Mutating a minibinder against the cobalamin biosynthesis protein CbiX

The target is CbiX from Nitrospirota, possibly a single domain of it: MSETELIIIAAHGSPLKESGGIAGLASALHSMIHPKCNKHCVRVGYLQFSKPSVEDAIRKAVKDGAAKIIIHPYFLSSGIHVTKSIPAIINEAKALYPEVKFLYTEPLDSDDALAGIVLKKIKAAKEDE

The starting binder has 69 residues: QSLAELRAEREREFARMEREFLRRGQPEALRLLRQAFRYYSSIGIETEADMQQVLDDFMMIIEEIKMAQ

In silico complex, binder last:
């Protein structure tokens, strides 16, 4: 039997009621990873204000049978949320669910692909003058 | 500023904003403020630089809460 793997995109959340396009990112990743799957393999959790919390998203993923949970910090760079808050949540989750394997990715910054995305945006703006 | 001074500043700003939102009858803003204060208070802080970043983020969130009203 294959190991059940879920991905949680961990985002900050916003008191302004709008959570932005993060649901779109989760949907796109799901299509890229599991194009024929109709399960919720890529989910979103928030540090503040928005639901579900990262803690609740982890709890739900474990309840849904996850053997491995991969957490991606949806932040451009390594500030206190990436280096302190999310690791603390993961460490608590490891204690609560010792049978589950947790992986934590780096944030987006310094990846060469990001420079390419920014350049694409610059070119598009110049073309729309 | 020392860690103690930076923590005291965060506490003072929380107390000030709590009083303001209570005075103005803004219960949703008060709930969001208390949630943010709990979150930033839960972050493990070892250096003055980390505490300054927490304080700066907390102050920015307060402004966002005000704008959401």
């Amino acid at each position: 039997m294959s190991e059940t793997e879920l991905i949680i995109i961990a985002a900050h959340g916003s008191p302004l009621k709008e959570s932005g396009g993060i649901a779109g990112l989760a949907s796109a990743l799901h299509s890229m990873i599991h194009p024929k799957c109709n399960k919720h393999c890529v989910r979103v959790g928030y540090l503040q204000f928005s639901k579900p919390s990262v803690e609740d998203a982890i709890r739900k993923a474990v309840k849904d049978g996850a053997a491995k949970i991969i957490i991606h910090p949806y932040f451009l760079s390594s500030g206190i949320h990436v280096t302190k808050s999310i690791p603390a949540i993961i460490n608590e989750a490891k204690a609560l669910y010792p049978e589950v394997k947790f992986l934590y990715t780096e944030p987006l910054d310094s990846d060469d692909a990001l420079a390419g995305i920014v350049l694409k945006k610059i070119k598009a703006a110049k073309e729309d003058e | 500023q020392s860690l103690a001074e930076l923590r005291a500043e965060r506490e003072r700003e929380f107390a000030r904003m709590e009083r303001e939102f209570l005075r103005r009858g803004q219960p949703e803003a008060l709930r969001l403020l208390r949630q943010a204060f709990r979150y930033y208070s839960s972050i493990g802080i070892e250096t003055e630089a980390d505490m300054q970043q927490v304080l700066d983020d907390f102050m920015m969130i307060i402004e966002e809460i005000k704008m959401a009203q």

The site on the target combines loop residues (His12, Pro15, Leu16, Leu47, Gln48, Phe49 and Gly79) with helical ones (Ile80, His81, Lys84, Ser85 and Ala88). The binder faces it with its second and third helices and the loop between them. All structures here are computed, and each mutation's effect is inferred from the predicted interface, not measured. Every candidate is made from, and compared with, the template, meaning the best design so far. All mutations are in the binder.

1. What happens when Tyr39Asp, in helix 2, is combined with Gln53Asn, in helix 3? Result: The candidate scores far below the template, which stays. Tyr39 lies against the target's Leu47, Gln48, His81 and Ser85, hydrogen-bonding to the last two, while Gln53 touches target Ile80 and bonds to its backbone. Both replacements are shorter and may not reach these partners, but the candidate cannot be placed reliably, and the two effects cannot be separated.

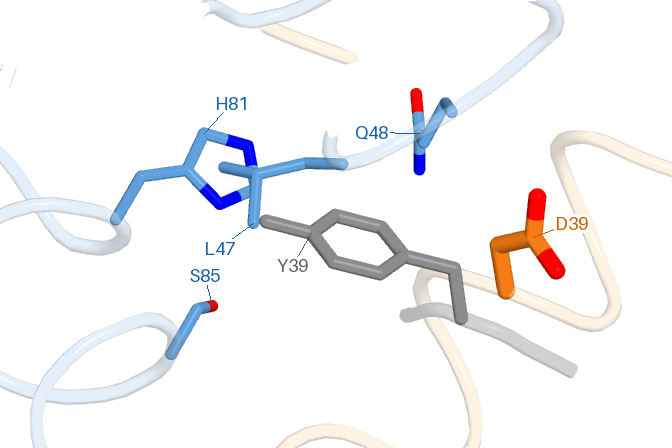
Tyr39Asp with target Leu47, Gln48, His81 and Ser85; in close-ups the old side chain is gray, the new one orange and the target's residues blue. These views use one predicted model apiece and draw its polar contacts as dashes; the text follows the consensus of the predictions, so the two can differ.

2. How does Ile65Val, near the end of helix 3, fare? Result: It is predicted to be deleterious and is dropped. Ile65 rests on the target's Pro15. Valine is also branched and nonpolar but has one carbon fewer, so it may fall short of the proline ring. With the binder's position now uncertain, that explanation is tentative.

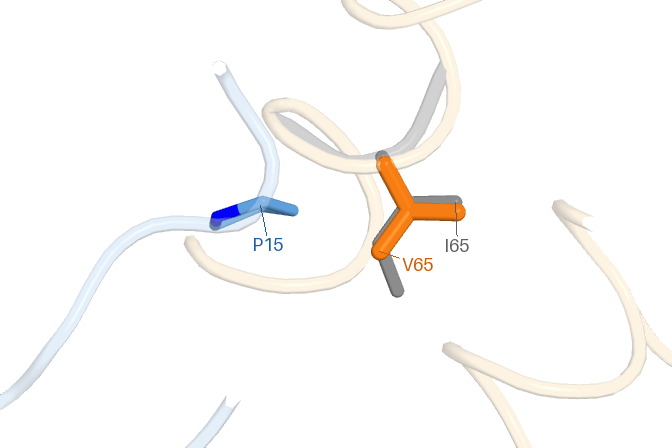
Ile65Val with target Pro15.

3. What does Ala36Ser do in helix 2? Result: Predicted binding is stronger, and this candidate becomes the template. Serine keeps alanine's contact with target Phe49 and adds a hydrogen bond to target Gln48. Binder Ile45 also comes to touch target Ile80. The gain plausibly comes from a hydroxyl that finds a polar partner while adding very little bulk.

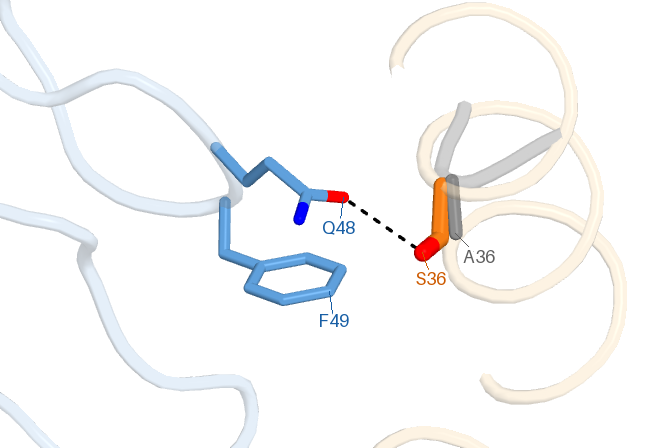
Ala36Ser with target Gln48 and Phe49.

4. What about Leu32Val, one helical turn earlier? Result: The candidate is a poorer predicted binder and is set aside. In the template, Leu32 spans the target's Pro15 and Phe49, whereas the shorter valine reaches only Phe49. The hydrogen bond from binder Asp57 to target His81 also disappears. Leucine's length appears useful for covering both rings.

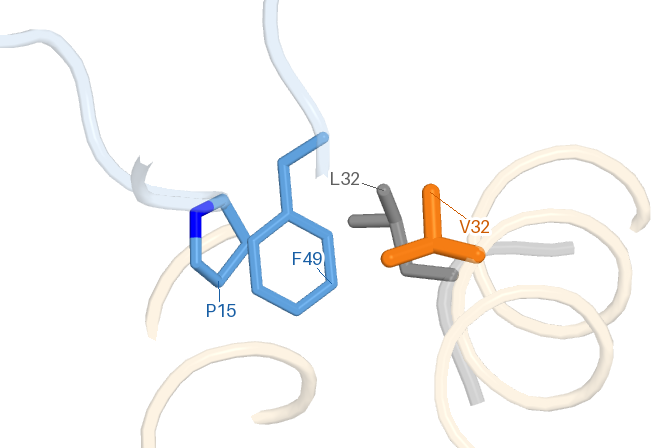
Leu32Val with target Pro15 and Phe49.

5. How does Met67Gln, close to the C-terminus, compare? Result: It is predicted to be neutral, so the template keeps methionine. Met67 only grazes target Leu16, and glutamine settles against it more fully. Meanwhile, binder Gln53 loses its hydrogen bond to the backbone of target Ile80. The changes may offset each other, or this peripheral position may simply matter little.

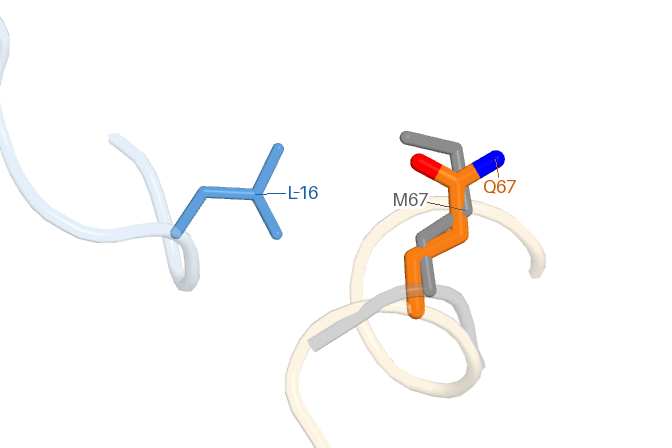
Met67Gln with target Leu16.

6. What follows from Asp50Ile, early in helix 3? Result: Predicted binding is much weaker, and the mutation is discarded. Asp50 touches target Ile80 and forms a salt bridge with target Lys84. Isoleucine might suit the first neighbor, but it has no charge to offer the second. Losing that pairing is a likely cause, although no dependable arrangement of the complex emerges to confirm it.

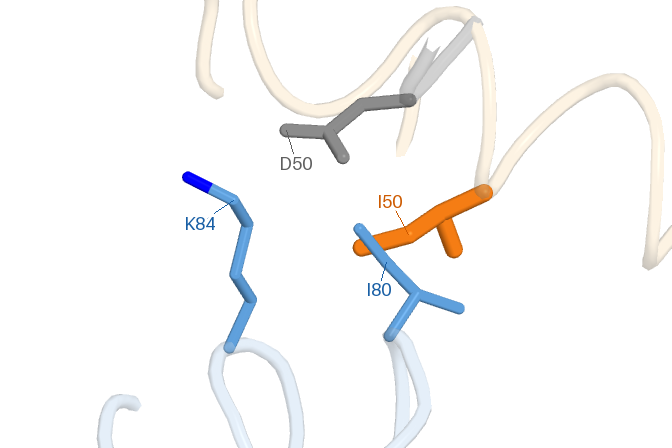
Ile at position 50 (Asp50Ile), laid onto the earlier design's pose, with target Ile80 and Lys84.

7. What if Tyr39Glu is paired with Ile43Asn, in the connecting loop? Result: The pair is predicted to be very harmful, and neither is kept. Glutamate takes away the ring that lies among target Leu47, Gln48, His81 and Ser85, and asparagine replaces a nonpolar contact with target Ile80. Again the binder finds no well-defined position. Both candidates with an acid at 39 fare badly, but each carries a second mutation that could contribute.

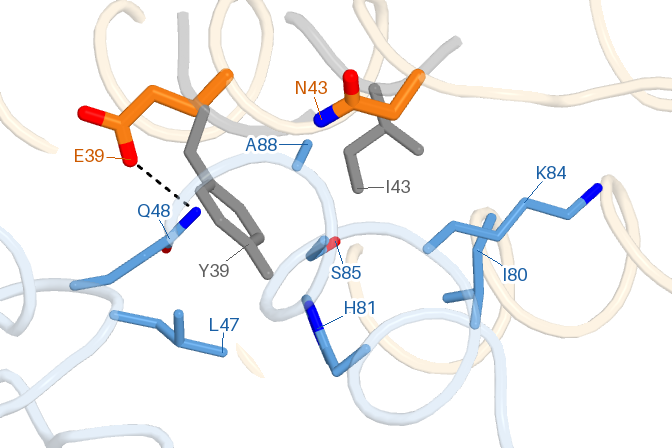
Tyr39Glu and Ile43Asn with target residues including Leu47, Gln48, Ile80, His81 and Ser85.

8. Where does Asp57Tyr, in the middle of helix 3, leave the design? Result: It scores below the template and goes no further. Aspartate hydrogen-bonds to the target's His81. Tyrosine lies against His81 and Ile80 but does not make that bond. A short, well-placed acceptor seems to be worth more here than the added surface of an aromatic ring.

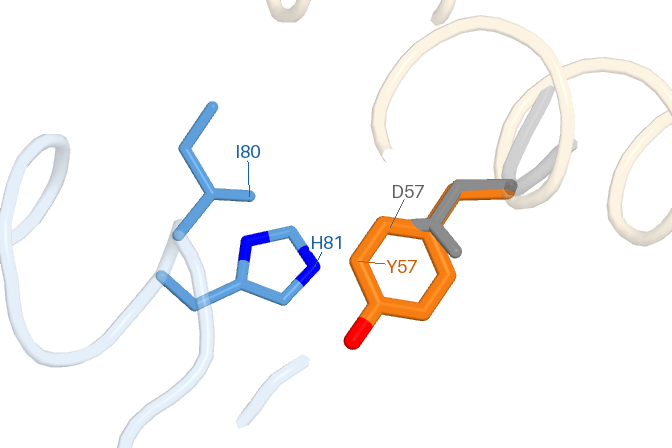
Asp57Tyr with target Ile80 and His81.

9. What does Gly44Pro do in the loop? Result: The mutation is predicted to be beneficial and joins Ser36 in the new template. Glycine only brushes target Lys84, while proline sits against target Ala88. Binder Glu46 gains a salt bridge to Lys84, and binder Ile45 leaves target Ile80. Proline restricts the backbone, so it may both supply a nonpolar contact and hold the loop in a shape that presents the acid.

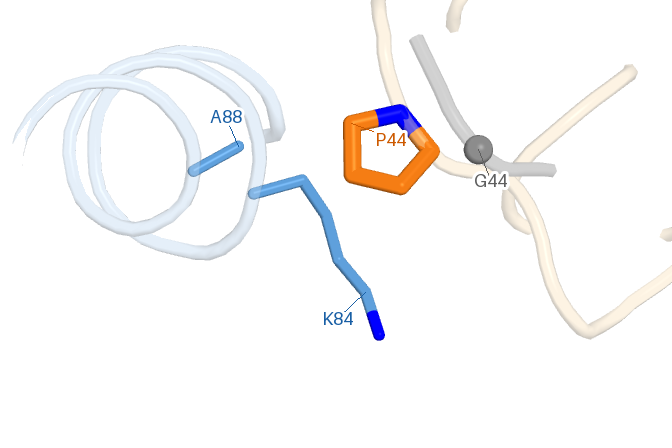
Gly44Pro with target Lys84 and Ala88.

10. How does the interface respond to Ile61Lys in helix 3? Result: This is a far poorer predicted binder, and the template stands. Lysine touches the same target residues as isoleucine, His12 and Phe49. The binder even gains contacts, Ile65 with target Phe49 and Ala68 with target Pro15. The contacts alone therefore do not explain the drop. One possibility is the cost of sheltering a charged amine from water without an acidic partner.

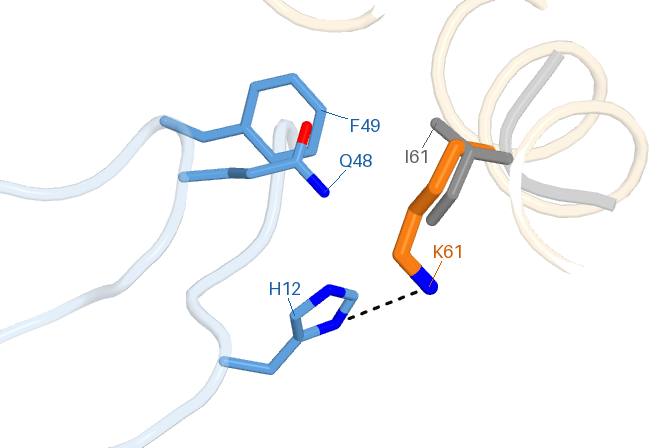
Ile61Lys with target His12, Gln48 and Phe49.

11. What is the effect of Asp50Pro? Result: It is predicted to be harmful, so aspartate remains. Proline cannot pair with target Lys84 and hardly reaches target Ile80. Binder Glu46 loses its own salt bridge to Lys84, although binder Ile43 now touches that lysine. As with isoleucine at 50, the missing negative charge is a reasonable explanation, and proline may also disturb the neighboring backbone.

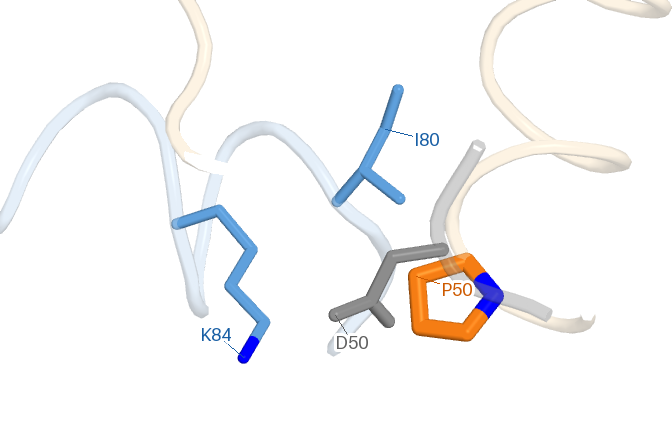
Asp50Pro with target Ile80 and Lys84.

12. What happens with Ser36Met and Tyr40Phe together in helix 2? Result: Predicted binding is far weaker, and both are rejected. Met36 still touches target Phe49 and Phe40 still touches target His81, but each has lost the hydroxyl that bonded to target Gln48. Binder Gln53 picks up a contact with target Gly79. Leaving Gln48 without these partners probably matters, though methionine's bulk could too, and neither mutation can be blamed alone.

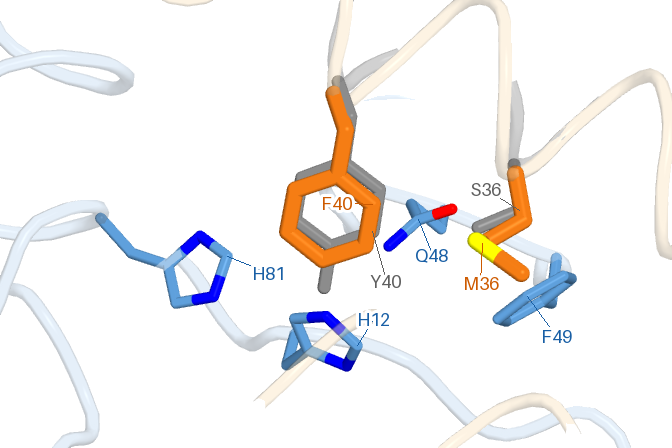
Ser36Met and Tyr40Phe with target His12, Gln48, Phe49 and His81.

13. How does Tyr39Phe fare by itself? Result: The candidate scores below the template and is not carried forward. The ring still meets target Leu47, Gln48 and His81, but the hydrogen bonds to His81 and Ser85 are gone. Binder Tyr40 also loses contact with His81, and binder Ile43 with Ser85. Because the hydroxyl is the only chemical difference, this comparison suggests that it helps seat the surrounding residues as well.

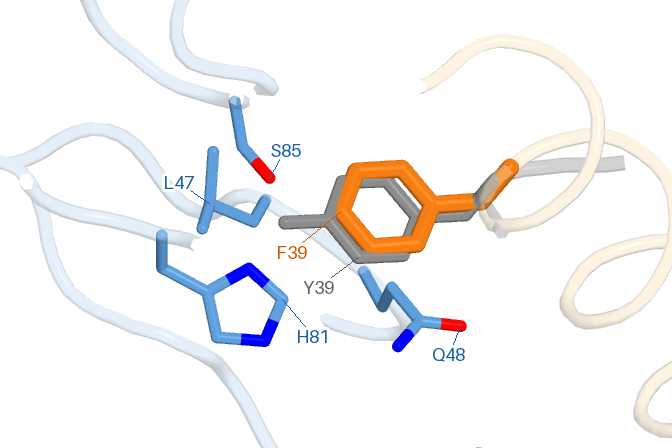
Tyr39Phe with target Leu47, Gln48, His81 and Ser85.

14. What comes of Glu46Asp, in the loop, together with Gln53Glu? Result: The pair is predicted to be helpful, and the template takes both. Asp46 preserves the salt bridge to target Lys84 with a shorter side chain. Gln53 has only marginal contact with target Ile80 by this stage, whereas Glu53 lies against Gly79 and Ile80 and hydrogen-bonds to the Ile80 backbone. A carboxylate is a good acceptor for a backbone NH. The visible change is at 53, but either mutation could supply the gain.

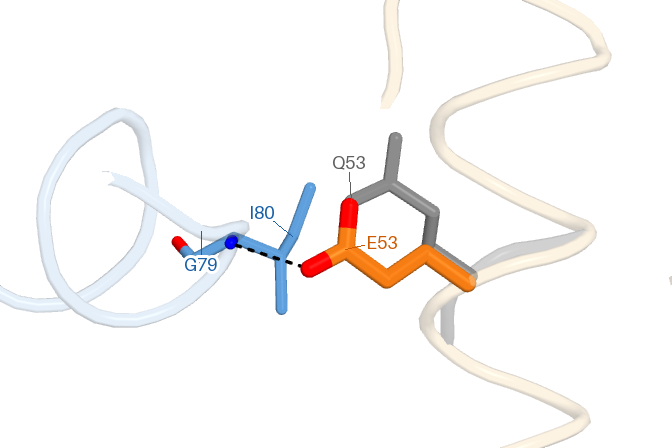
Gln53Glu with target Gly79 and Ile80.

15. What about Asp50Glu? Result: Predicted binding is essentially unchanged, and the template retains aspartate. Glutamate maintains the salt bridge to target Lys84 and also rests against that residue. Taken with the isoleucine and proline candidates, this suggests that position 50 needs a negative charge more than an exact length.

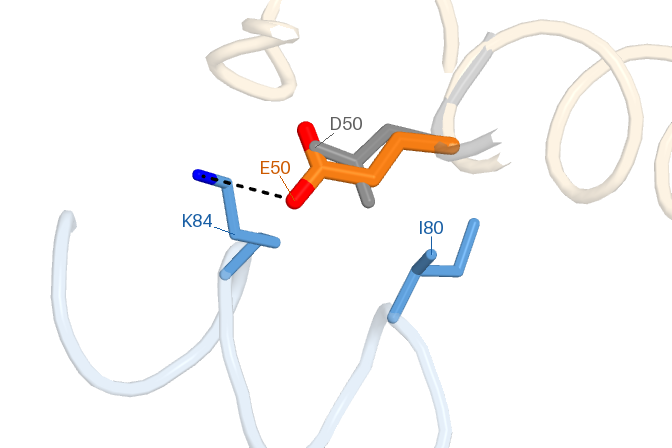
Asp50Glu with target Ile80 and Lys84.

16. What does Tyr39Trp do? Result: It is predicted to be strongly deleterious, and tyrosine stays. Tryptophan touches target Leu47, Gln48 and His81 and bonds to the Leu47 backbone, but gives up the bonds to His81 and Ser85. Binder Gln35, Tyr40 and Ile43 lose contact with target Phe49, His81 and Ser85, respectively. Tyr40 gains packing against Gln48, and binder Glu64 reaches target Ser14 and Leu16. The larger ring seems to shift the interface without replacing what the hydroxyl provides.

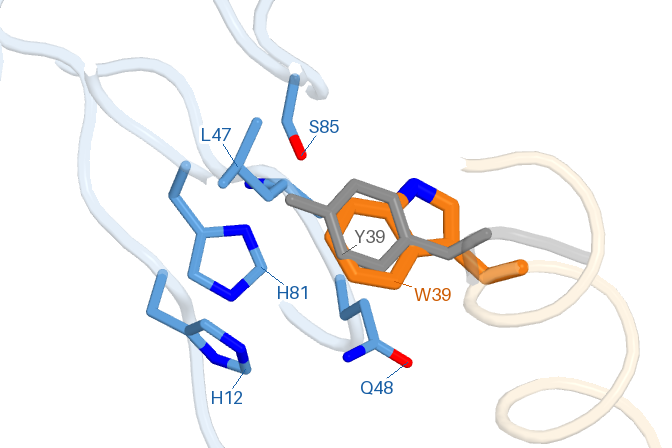
Tyr39Trp with target His12, Leu47, Gln48, His81 and Ser85.

17. How does Met67Arg compare? Result: The mutation is predicted to be harmless but brings no gain, so it is not adopted. Methionine has no consistent contact with the target in this template, and arginine merely skims target Leu16. Since glutamine is also tolerated, position 67 probably lies too far toward the edge for its chemistry to count for much.

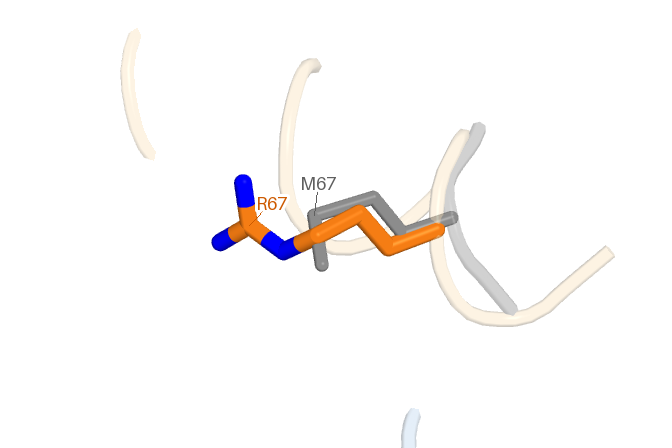
Met67Arg, with no target residue near enough to be drawn.

18. What if Tyr39Phe is combined with Glu64Leu in helix 3? Result: The candidate scores far below the template and is dropped. Phe39 keeps all four of tyrosine's target neighbors but neither hydrogen bond. Leu64 touches target Leu16 in addition to Pro15, which glutamate already reaches. Binder Tyr40, Ile43 and Pro44 lose contact with target His81, Ser85 and Lys84, respectively. The extra nonpolar contact evidently does not make up for these losses.

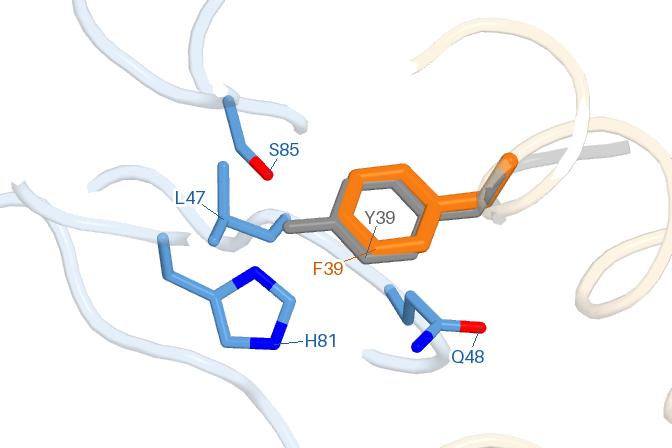
Tyr39Phe with target Leu47, Gln48, His81 and Ser85.

19. And Tyr39Phe alone, on the template containing Asp46 and Glu53? Result: It is a poorer predicted binder, and the template is unchanged. The bonds to target His81 and Ser85 vanish again, as do the contacts that binder Tyr40 and Ile43 make with them. Tyr40 now leans on target Gln48 and binder Glu64 bonds to target Ser14, without apparent compensation. The drop is smaller than in candidate 18, suggesting that Glu64Leu adds a penalty there which its own contacts do not explain.

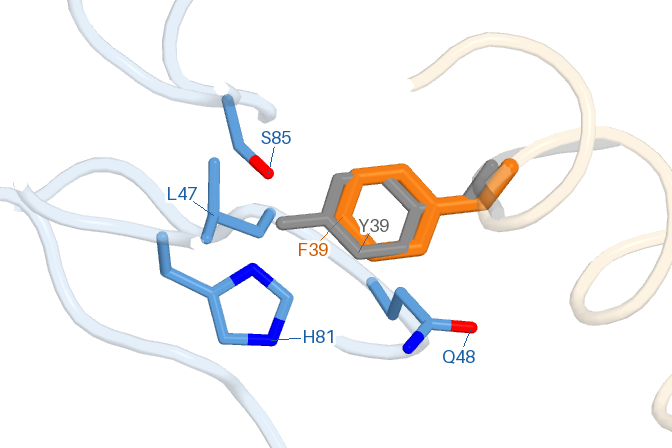
Tyr39Phe with target Leu47, Gln48, His81 and Ser85.

The best design is candidate 14, which carries Ala36Ser, Gly44Pro, Glu46Asp and Gln53Glu. It is a far better predicted binder than the starting design, and its interface is modelled with confidence.

Its sequence is: QSLAELRAEREREFARMEREFLRRGQPEALRLLRQSFRYYSSIPIDTEADMQEVLDDFMMIIEEIKMAQ

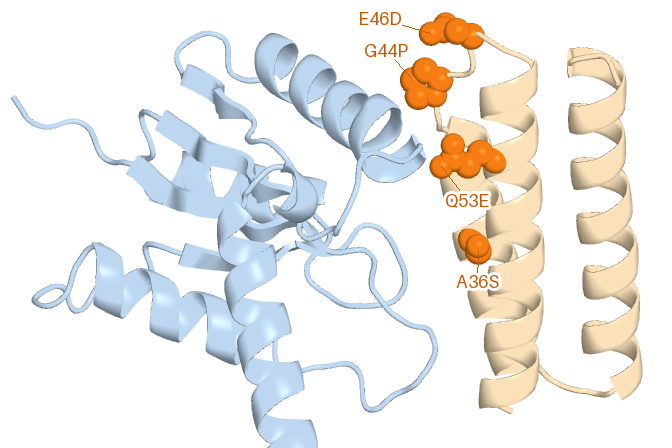
The whole final complex, with the target pale blue, the binder pale orange and the side chains that differ from the start as orange spheres.

What, then, does this target want from a binder? At the center, the predictions favor tyrosine at 39, with its ring against the target's Leu47 and Gln48 and its hydroxyl bonded to His81 and Ser85. They also favor a small hydroxyl side chain at 36, where serine joins Tyr40 in bonding to target Gln48, and aspartate at 57 to bond with target His81.

Around the target's helical residues, the predictions favor acids: aspartate or glutamate at 50 and an acid at 46 for Lys84, with proline at 44 beside Ala88. Glutamate at 53 bonds to the target's Ile80 backbone, though its benefit is seen only together with Asp46. Toward the target's His12, Pro15 and Phe49, they favor nonpolar side chains with enough reach, namely Leu32, Ile61 and Ile65. Position 67 accepts varied chemistry.

The predictions argue against replacing Tyr39 even with another aromatic, removing the charge at 50, placing lysine at 61 or tyrosine at 57, shortening 32 or 65 to valine, and making Ser36Met and Tyr40Phe together. In these models, extra contacts do not make up for a lost hydrogen-bonding network or a poorly placed charge.